The starting design is a nanobody of 117 residues that lays its CDR3 loop across the strands of a YdhG-like domain-containing protein from Bacilli, while CDR1 rests against a target helix. All structures and binding effects described here are predictions, and none has been measured. Residues are numbered sequentially along each chain, not by an antibody scheme.

Target sequence: MKTFQDYIETIDDMTHRRQFEEVIEWINKNYPDLDRVIKWNSPMYTMDDTFILGIDSAKKHMSISPEGKTMGIFKEEVEQAGYSQTNGLFRIKYSETVDYDLLKKMIDYNVEDKKGYEKFWR

Starting design: QLQLVESGGGLVQAGGSMRLSCAASGFISRYNMGWHRQAPGKQRELVAKIEDDSTSYDDSVKGRFTISRDNTKNTVYLQMNSLKVEDTAVYYCAAYKEFMGEPEDYWGQGTQVTVSS

Predicted starting complex, target first:
């Protein structure tokens, strides 16, 4: 598996596939300078080889990770958006609306916080 | 949503060979694949695992069993040679993946393998 398109084609439910594609298209449009890589069979956005955001499709939801530091910073906003979360990720059910303002805040935070960072993980 | 269906089990004489197949209802390329078994009165145990191009085996089956995968056919195989009575069990195909500590696992219904002496 080499590309985001290769990954997207593994999402069997066609409605879920389209919803996942919409999120990817939004990120690509708003963050054209982020690199796209597949690691551990999952789509990841990087900046200068450092992790910015990962996204994965599960049975009934998308799992999104901005890394643990950023999860901690936005814990209350994730809760207010109605998404379940762990220390490392939050989940958007395919039945739920995507909060793109929240996603923008997380990505913007990581792009700024990880300027000059050279390791994949913070 | 991913469904796994095992086939190829049955009765075999000790010292014989058998090949199990696991057909998936969807693409398996994003999953690591494995075979587990459960003998009567025992806990389910890992037999073989294939992660990308790397394979690993339980000590009891090393040199006798071989796991392989065909991503274009969405099928996983377990070749079992030099079968022993203690290999008698229900064999389960599994697909697993982890994303940032969140597991995603799928299991087949199992196929019976019976090794007679």
């Amino acid at each position: 598996m080499k590309t985001f398109q290769d990954y997207i084609e593994t999402i069997d439910d066609m409605t879920h596939r389209r919803q996942f594609e919409e999120v990817i298209e939004w990120i690509n449009k708003n963050y054209p300078d982020l690199d796209r890589v597949i690691k551990w069979n999952s789509p990841m956005y990087t900046m200068d080889d450092t992790f910015i955001l990962g996204i994965d499709s599960a049975k009934k939801h998308m799992s999104i990770s901005p890394e643990g530091k950023t999860m901690g910073i936005f814990k209350e906003e994730v809760e207010q958006a109605g998404y379940s979360q762990t220390n490392g990720l939050f989940r958007i059910k395919y039945s739920e609306t995507v909060d793109y303002d929240l996603l923008k805040k997380m990505i913007d935070y990581n792009v700024e916080d990880k300027k000059g960072y050279e390791k994949f993980w913070r | 949503q991913l469904q796994l269906v095992e086939s190829g089990g049955g009765l075999v004489q000790a010292g014989g060979s058998m090949r199990l197949s696991c057909a998936a209802s969807g693409f398996i390329s994003r999953y690591n694949m494995g075979w587990h078994r459960q003998a009567p009165g025992k806990q389910r145990e890992l037999v073989a695992k294939i992660e990308d191009d790397s394979t690993s085996y339980d000590d009891s089956v090393k040199g006798r069993f071989t796991i392989s995968r065909d991503n274009t056919k969405n099928t996983v195989y377990l070749q079992m040679n030099s079968l022993k009575v203690e290999d008698t069990a229900v064999y389960y195909c599994a697909a697993y993946k982890e994303f940032m500590g969140e597991p995603e696992d799928y299991w087949g219904q199992g196929t019976q393998v019976t090794v007679s002496s």

In CDR3, F99 lies against target S42, G54, I55, D56, S63, S65 and L89, and M100 meets target F51, S65 and W121. Charged residues flank this pair. Binder K97 forms a salt bridge with target D56, hydrogen-bonds to S42 and leans on N41. Binder E102 pairs with target R91, while binder E104 sits near the like charge of target D56. In CDR1, F27 covers target E9 and T10, and R30 hydrogen-bonds to target Y7 and the backbone of S57. The framework residue Q1 rests on target K59 and hydrogen-bonds to its backbone. This design serves as the current lead until a mutant outranks it, and all mutations are in the binder.

The mutant F99G is far inferior to the starting design by the score. Glycine removes the aromatic ring that spans the target's strands, and the nanobody can no longer be placed with confidence. Loss of that broad contact is the likely cause, although added loop flexibility may contribute.

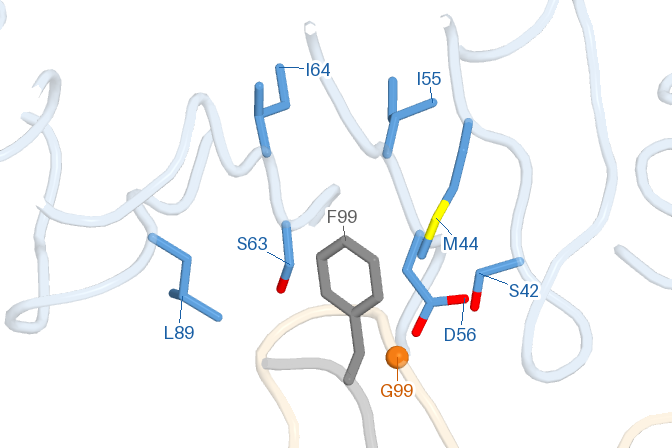
F99G is laid onto the earlier design's pose, with the old side chain in gray, the new residue in orange and target residues, including S42, I55, D56 and L89, in blue. Only one of the repeated predictions is pictured each time, with dashes for its possible hydrogen bonds; a bond that most other predictions lack is treated as absent in the text.

Together, D52E, Y96F and M100F are predicted to be beneficial. F100 keeps the methionine's contacts with target F51, S65 and W121 and also reaches M44, suggesting that a ring fills this largely hydrophobic patch more fully. In CDR2, E52 only grazes target W40 and N41, and position 96 has no stable contact before or after. Binder F99 gains target I64, while Q1 loses its hydrogen bond. No single mutation can take the credit, and all three pass into the current lead.

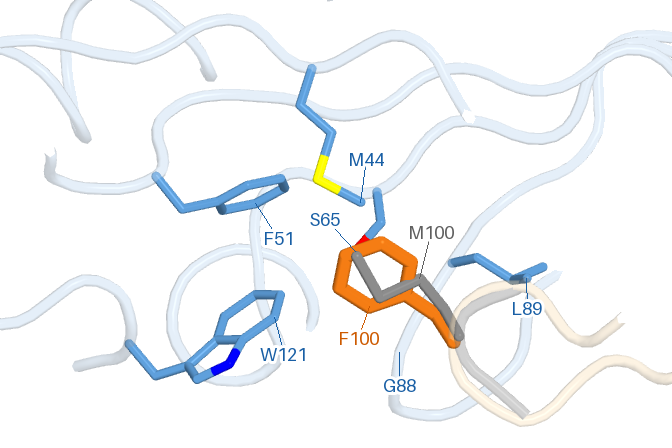
M100F is shown among target M44, F51, S65 and W121.

Adding P103L gives a mutant that is superior by the score. Neither proline nor leucine at this CDR3 position holds a contact with the target, but binder K97 now fits against target N41 and D56. Releasing proline's backbone constraint may let the loop settle more favorably. L103 is carried forward in the current lead.

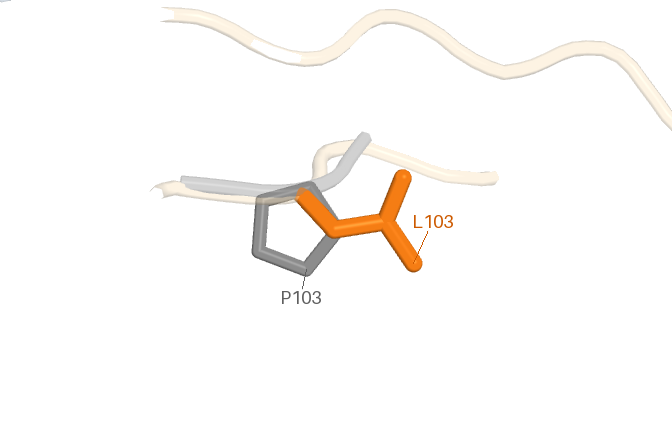
P103L is shown with no target residue near enough to draw.

The mutation E104Y is predicted to be deleterious. Tyrosine removes the negative charge near target D56 and hydrogen-bonds to target S63, but binder E102 loses its own bond to that serine. Packing of binder K97 on target D56 and of binder F99 on target I64 also disappears. The bulky ring appears to cost its neighbors more than it contributes, and the mutation is dropped.

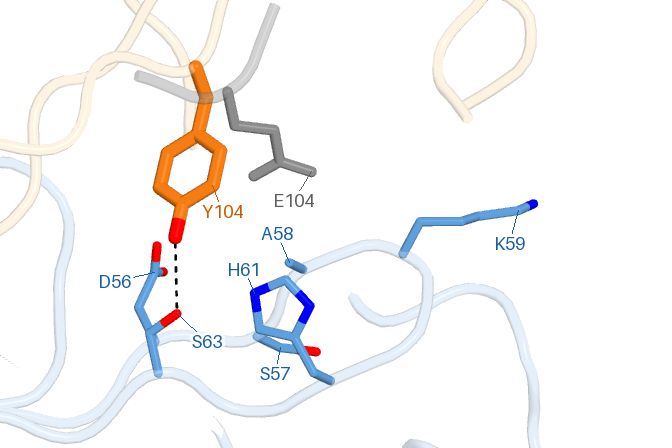
E104Y appears beside target D56, K59, H61 and S63.

Combining F27D, F99S and F100W leaves the design far inferior by the score, with no reliable binding pose. In the current lead, F27 contacts target T10 and D12, F99 covers the strands, and F100 occupies the patch around target W121. Given F99G, losing the ring at 99 could be enough, so the effects of aspartate at 27 and tryptophan at 100 remain unresolved.

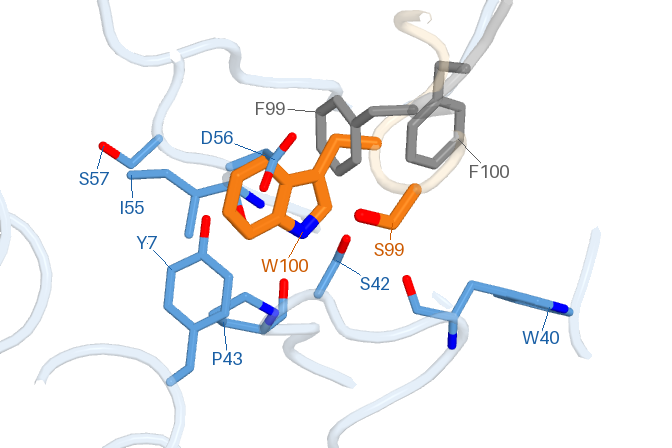
F100W and F99S are overlaid on the earlier pose, with target Y7, W40, S42, I55 and D56.

For E52Q, F99G and E104L together, the predicted effect is strongly deleterious. Leucine removes the acid near target D56, yet no dependable complex emerges. The accompanying mutations evidently fail to rescue F99G, which again strips the ring from the target's strands.

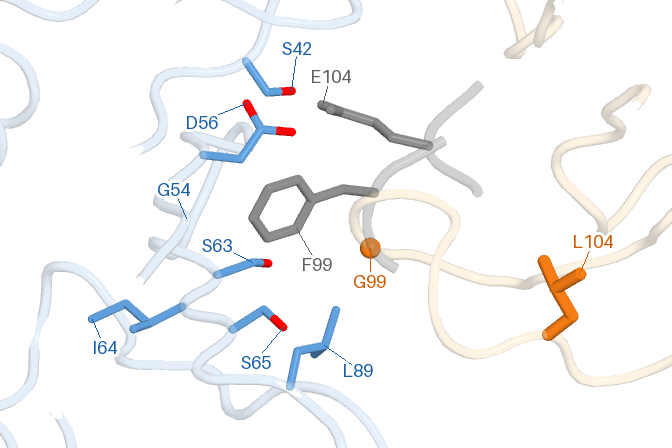
F99G and E104L are shown with target S42, G54, D56, S63 and L89.

Y106W is predicted to be neutral. At the end of CDR3, tryptophan rests on target K59, which tyrosine only brushes. Binder E102 gains a hydrogen bond to target H61, and binder E104 trades its proximity to target D56 for a bond to the K59 backbone. These additions bring no net advantage, for reasons the contacts do not reveal, and the current lead keeps Y106.

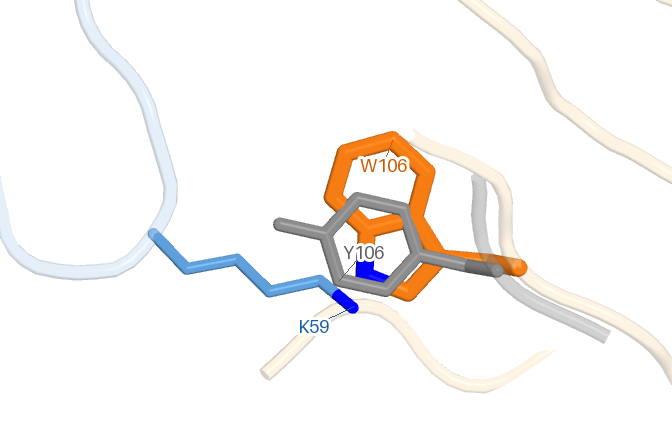
Y106W is drawn next to target K59.

The mutant carrying S29F, N32T and F100R is far inferior by the score. Binder S29 and N32 only skim the target in the current lead, whereas F100 sits among hydrophobic side chains. Burying a charged arginine there would be costly, which may explain why the pose becomes uncertain, although the CDR1 mutations could share the blame.

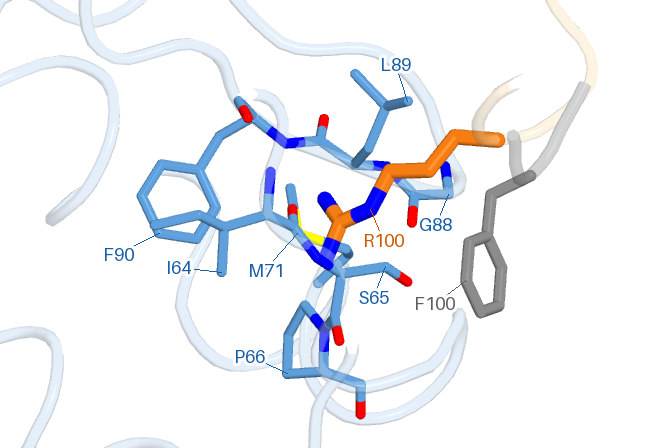
F100R is superimposed on the earlier pose near target I64, S65, P66, M71 and L89.

With S54T, the design is level with the current lead by the score. Neither serine nor threonine at this CDR2 position engages the target consistently, so the extra methyl group presumably has little to act on. The mutation is not retained.

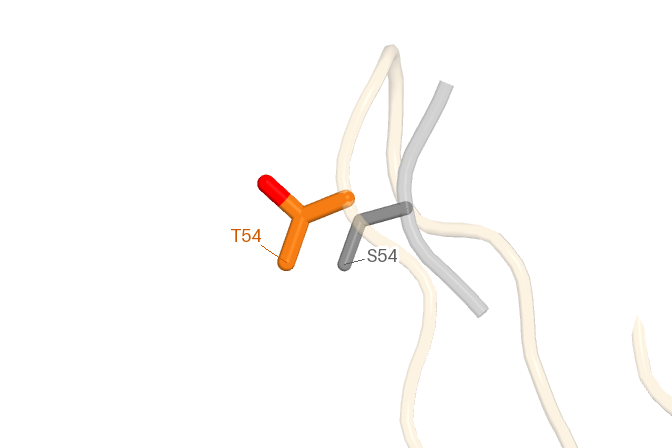
S54T is shown without target residues, as none lies close enough.

The predicted effect of R30K is neutral. Lysine loses the hydrogen bond to target Y7 but still lies along Y7 and T10 and bonds to the S57 backbone. A backbone hydrogen bond to target N41 appears, and binder Y106 settles against target K59. Either long, basic side chain seems to serve here, and arginine stays.

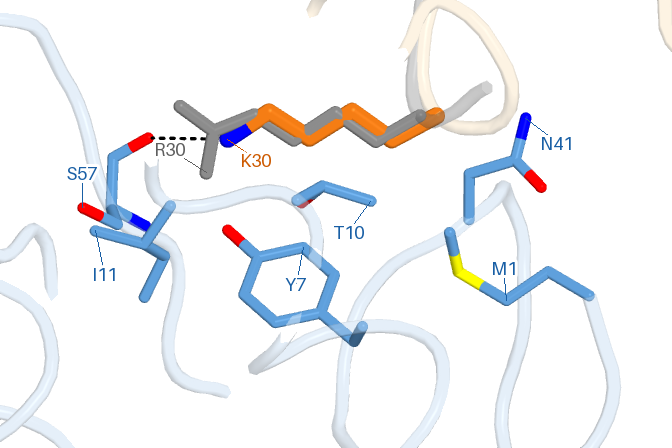
R30K is shown with target Y7, T10, N41 and S57.

Introducing S29Y, F100L and E102W is predicted to be strongly deleterious, and the mutant has no well-defined pose. Tryptophan cannot reproduce the salt bridge from E102 to target R91, leucine offers the hydrophobic patch less surface than phenylalanine, and tyrosine adds bulk at the edge of the interface. Any of these could contribute.

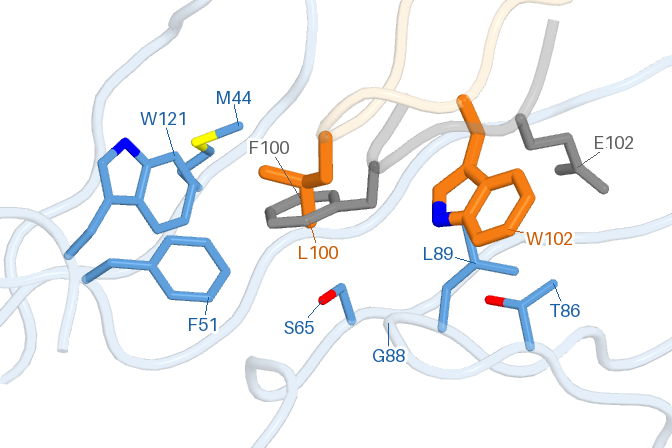
F100L and E102W appear with target M44, F51, S65, L89 and W121.

The combination of S54T, S56T and D105L is about equal to the current lead by the score. None of these binder positions makes a lasting target contact before or after mutation, which probably accounts for the tolerance. Binder K97 loses its packing against target D56 but keeps the salt bridge. The current lead is unchanged.

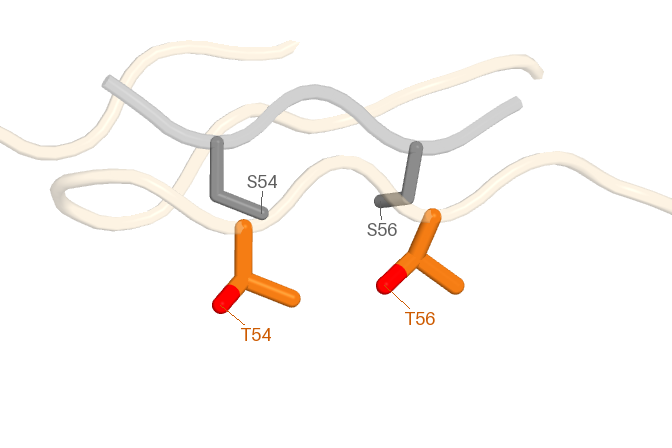
S54T and S56T are shown with no target residue in drawing range.

On its own, F100Q makes the design far inferior by the score. Glutamine still reaches target S65 and W121 but gives up M44 and F51, and binder K97 sits less closely against target D56. A polar amide seems a poor substitute for a ring against methionine and aromatic side chains, even when it reaches the same site.

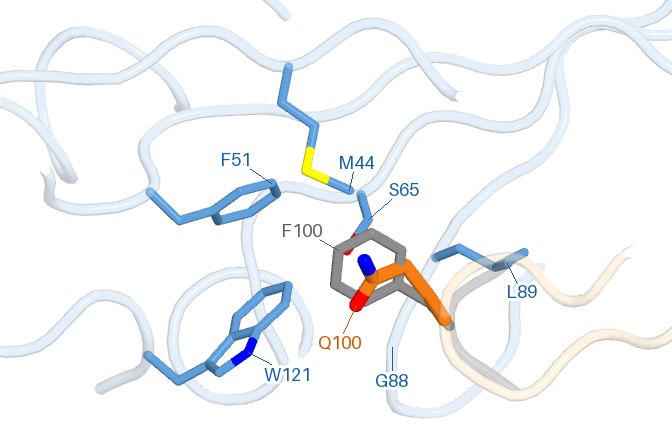
F100Q is drawn among target M44, F51, S65 and W121.

R30T, E52Y and K97N are jointly predicted to be strongly deleterious. No trustworthy pose remains, so any explanation rests on the old contacts. Threonine is probably too short to span target Y7 and S57 as arginine does, and asparagine lacks the charge to pair with target D56. Neither effect can be separated from that of the larger residue at 52.

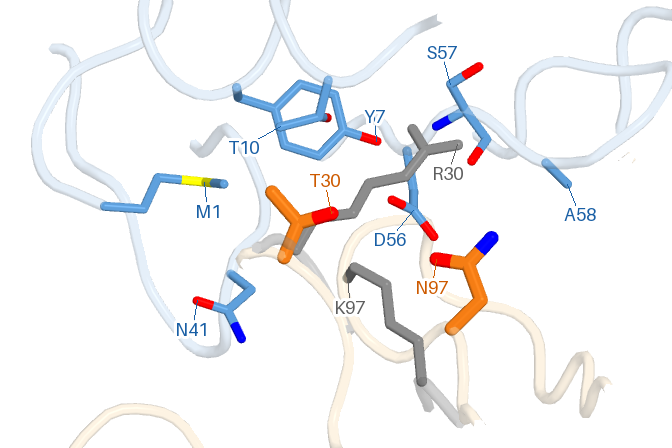
R30T and K97N are laid onto the earlier pose beside target Y7, T10, N41, D56 and S57.

A mutant with D53E, F100M and L103P is inferior by the score. Two of these mutations restore starting residues, and binder positions 53 and 103 remain without stable contacts. Methionine at 100 loses target M44, binder K97 loses its packing on target N41 and D56, and binder E102 loses its bond to target S63. The result fits a preference for F100 and L103, without apportioning the loss.

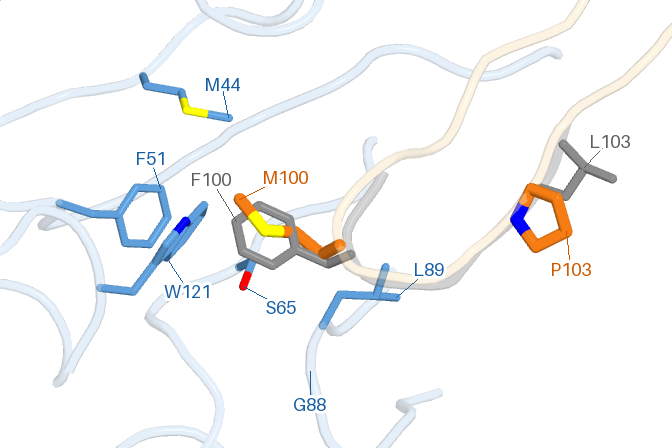
F100M and L103P are shown with target M44, F51, S65 and W121.

The single mutation K97T is predicted to be strongly deleterious. Short and uncharged, threonine cannot form lysine's salt bridge to target D56 and is unlikely to reach S42, and the nanobody's placement becomes uncertain. This isolates position 97 as important and suggests that K97N could by itself account for the earlier triple mutant's decline.

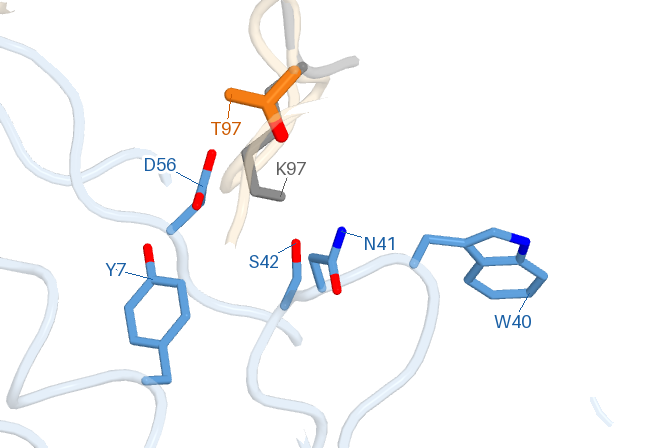
K97T is overlaid on the earlier pose near target W40, N41, S42 and D56.

F100S yields a design far inferior to the current lead by the score. The model finds no convincing arrangement for the complex. A small, polar serine would leave target M44, F51 and W121 largely uncovered, in keeping with the need for hydrophobic bulk inferred from F100Q.

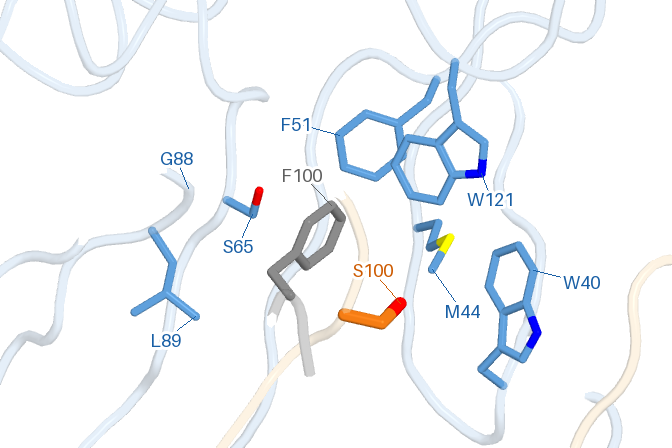
F100S appears with target M44, F51, S65 and W121.

For E104D, the predicted effect is neutral. The shorter acid avoids target D56 and rests on A58. Binder E102 gains a hydrogen bond to target H61, and binder D105 and Y106 engage target K59. However, binder F99 loses target L89 and binder F100 loses target M44. Peripheral gains may offset these central losses, and E104 is kept.

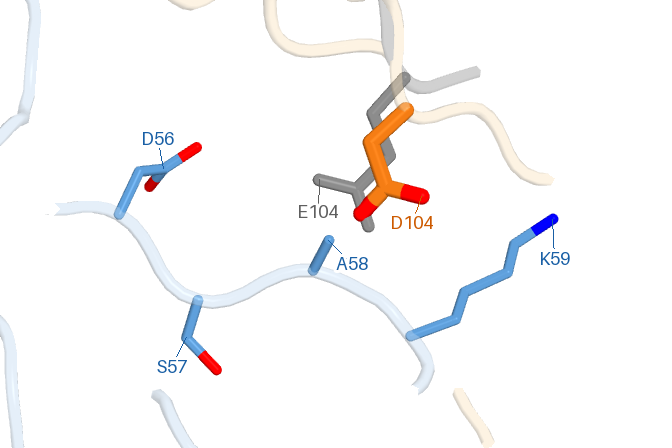
E104D is shown beside target D56, S57, A58 and K59.

The best design overall carries D52E, Y96F, M100F and P103L. It is far superior to the starting design by the score, and its interface is predicted with moderate confidence.

Final design: QLQLVESGGGLVQAGGSMRLSCAASGFISRYNMGWHRQAPGKQRELVAKIEEDSTSYDDSVKGRFTISRDNTKNTVYLQMNSLKVEDTAVYYCAAFKEFFGELEDYWGQGTQVTVSS

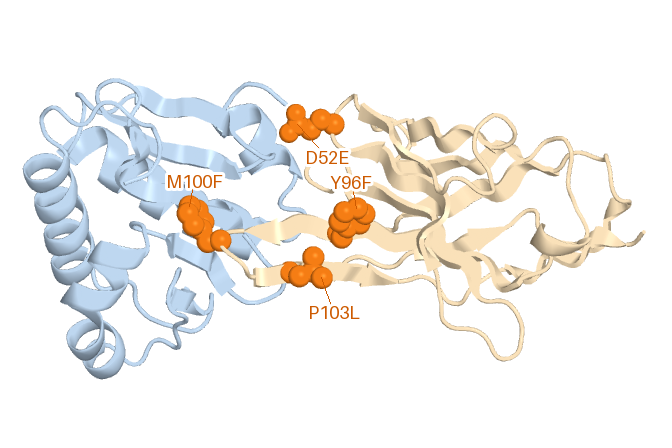
The whole final complex is shown with the target in pale blue, the binder in pale orange and the side chains that differ from the start as orange spheres.

Against this target, the predictions favor an interface carried by CDR3 positions 97, 99 and 100. Position 97 calls for a long, positive side chain, here lysine, to meet target D56 and S42. Position 99 calls for a broad ring, here phenylalanine, lying across the strands. Position 100 calls for hydrophobic bulk against target M44, F51 and W121, with phenylalanine in the best design and methionine in lower-ranked ones. Around this core, the favored design has leucine rather than proline at 103, probably for loop shape, and either arginine or lysine serves at 30. It also keeps F27 against target T10 and E102 paired with target R91, although neither is tested alone.

The clearest things to avoid are removing the ring at 99, placing a polar residue at 100 and replacing the lysine at 97 with a short, neutral residue. Tyrosine at 104 is also disfavored, even though it relieves an apparent charge repulsion. The mutations tried at binder positions 54, 56, 105 and 106 leave predicted binding about the same, so the predictions favor preserving the central contacts over adding new ones at the rim.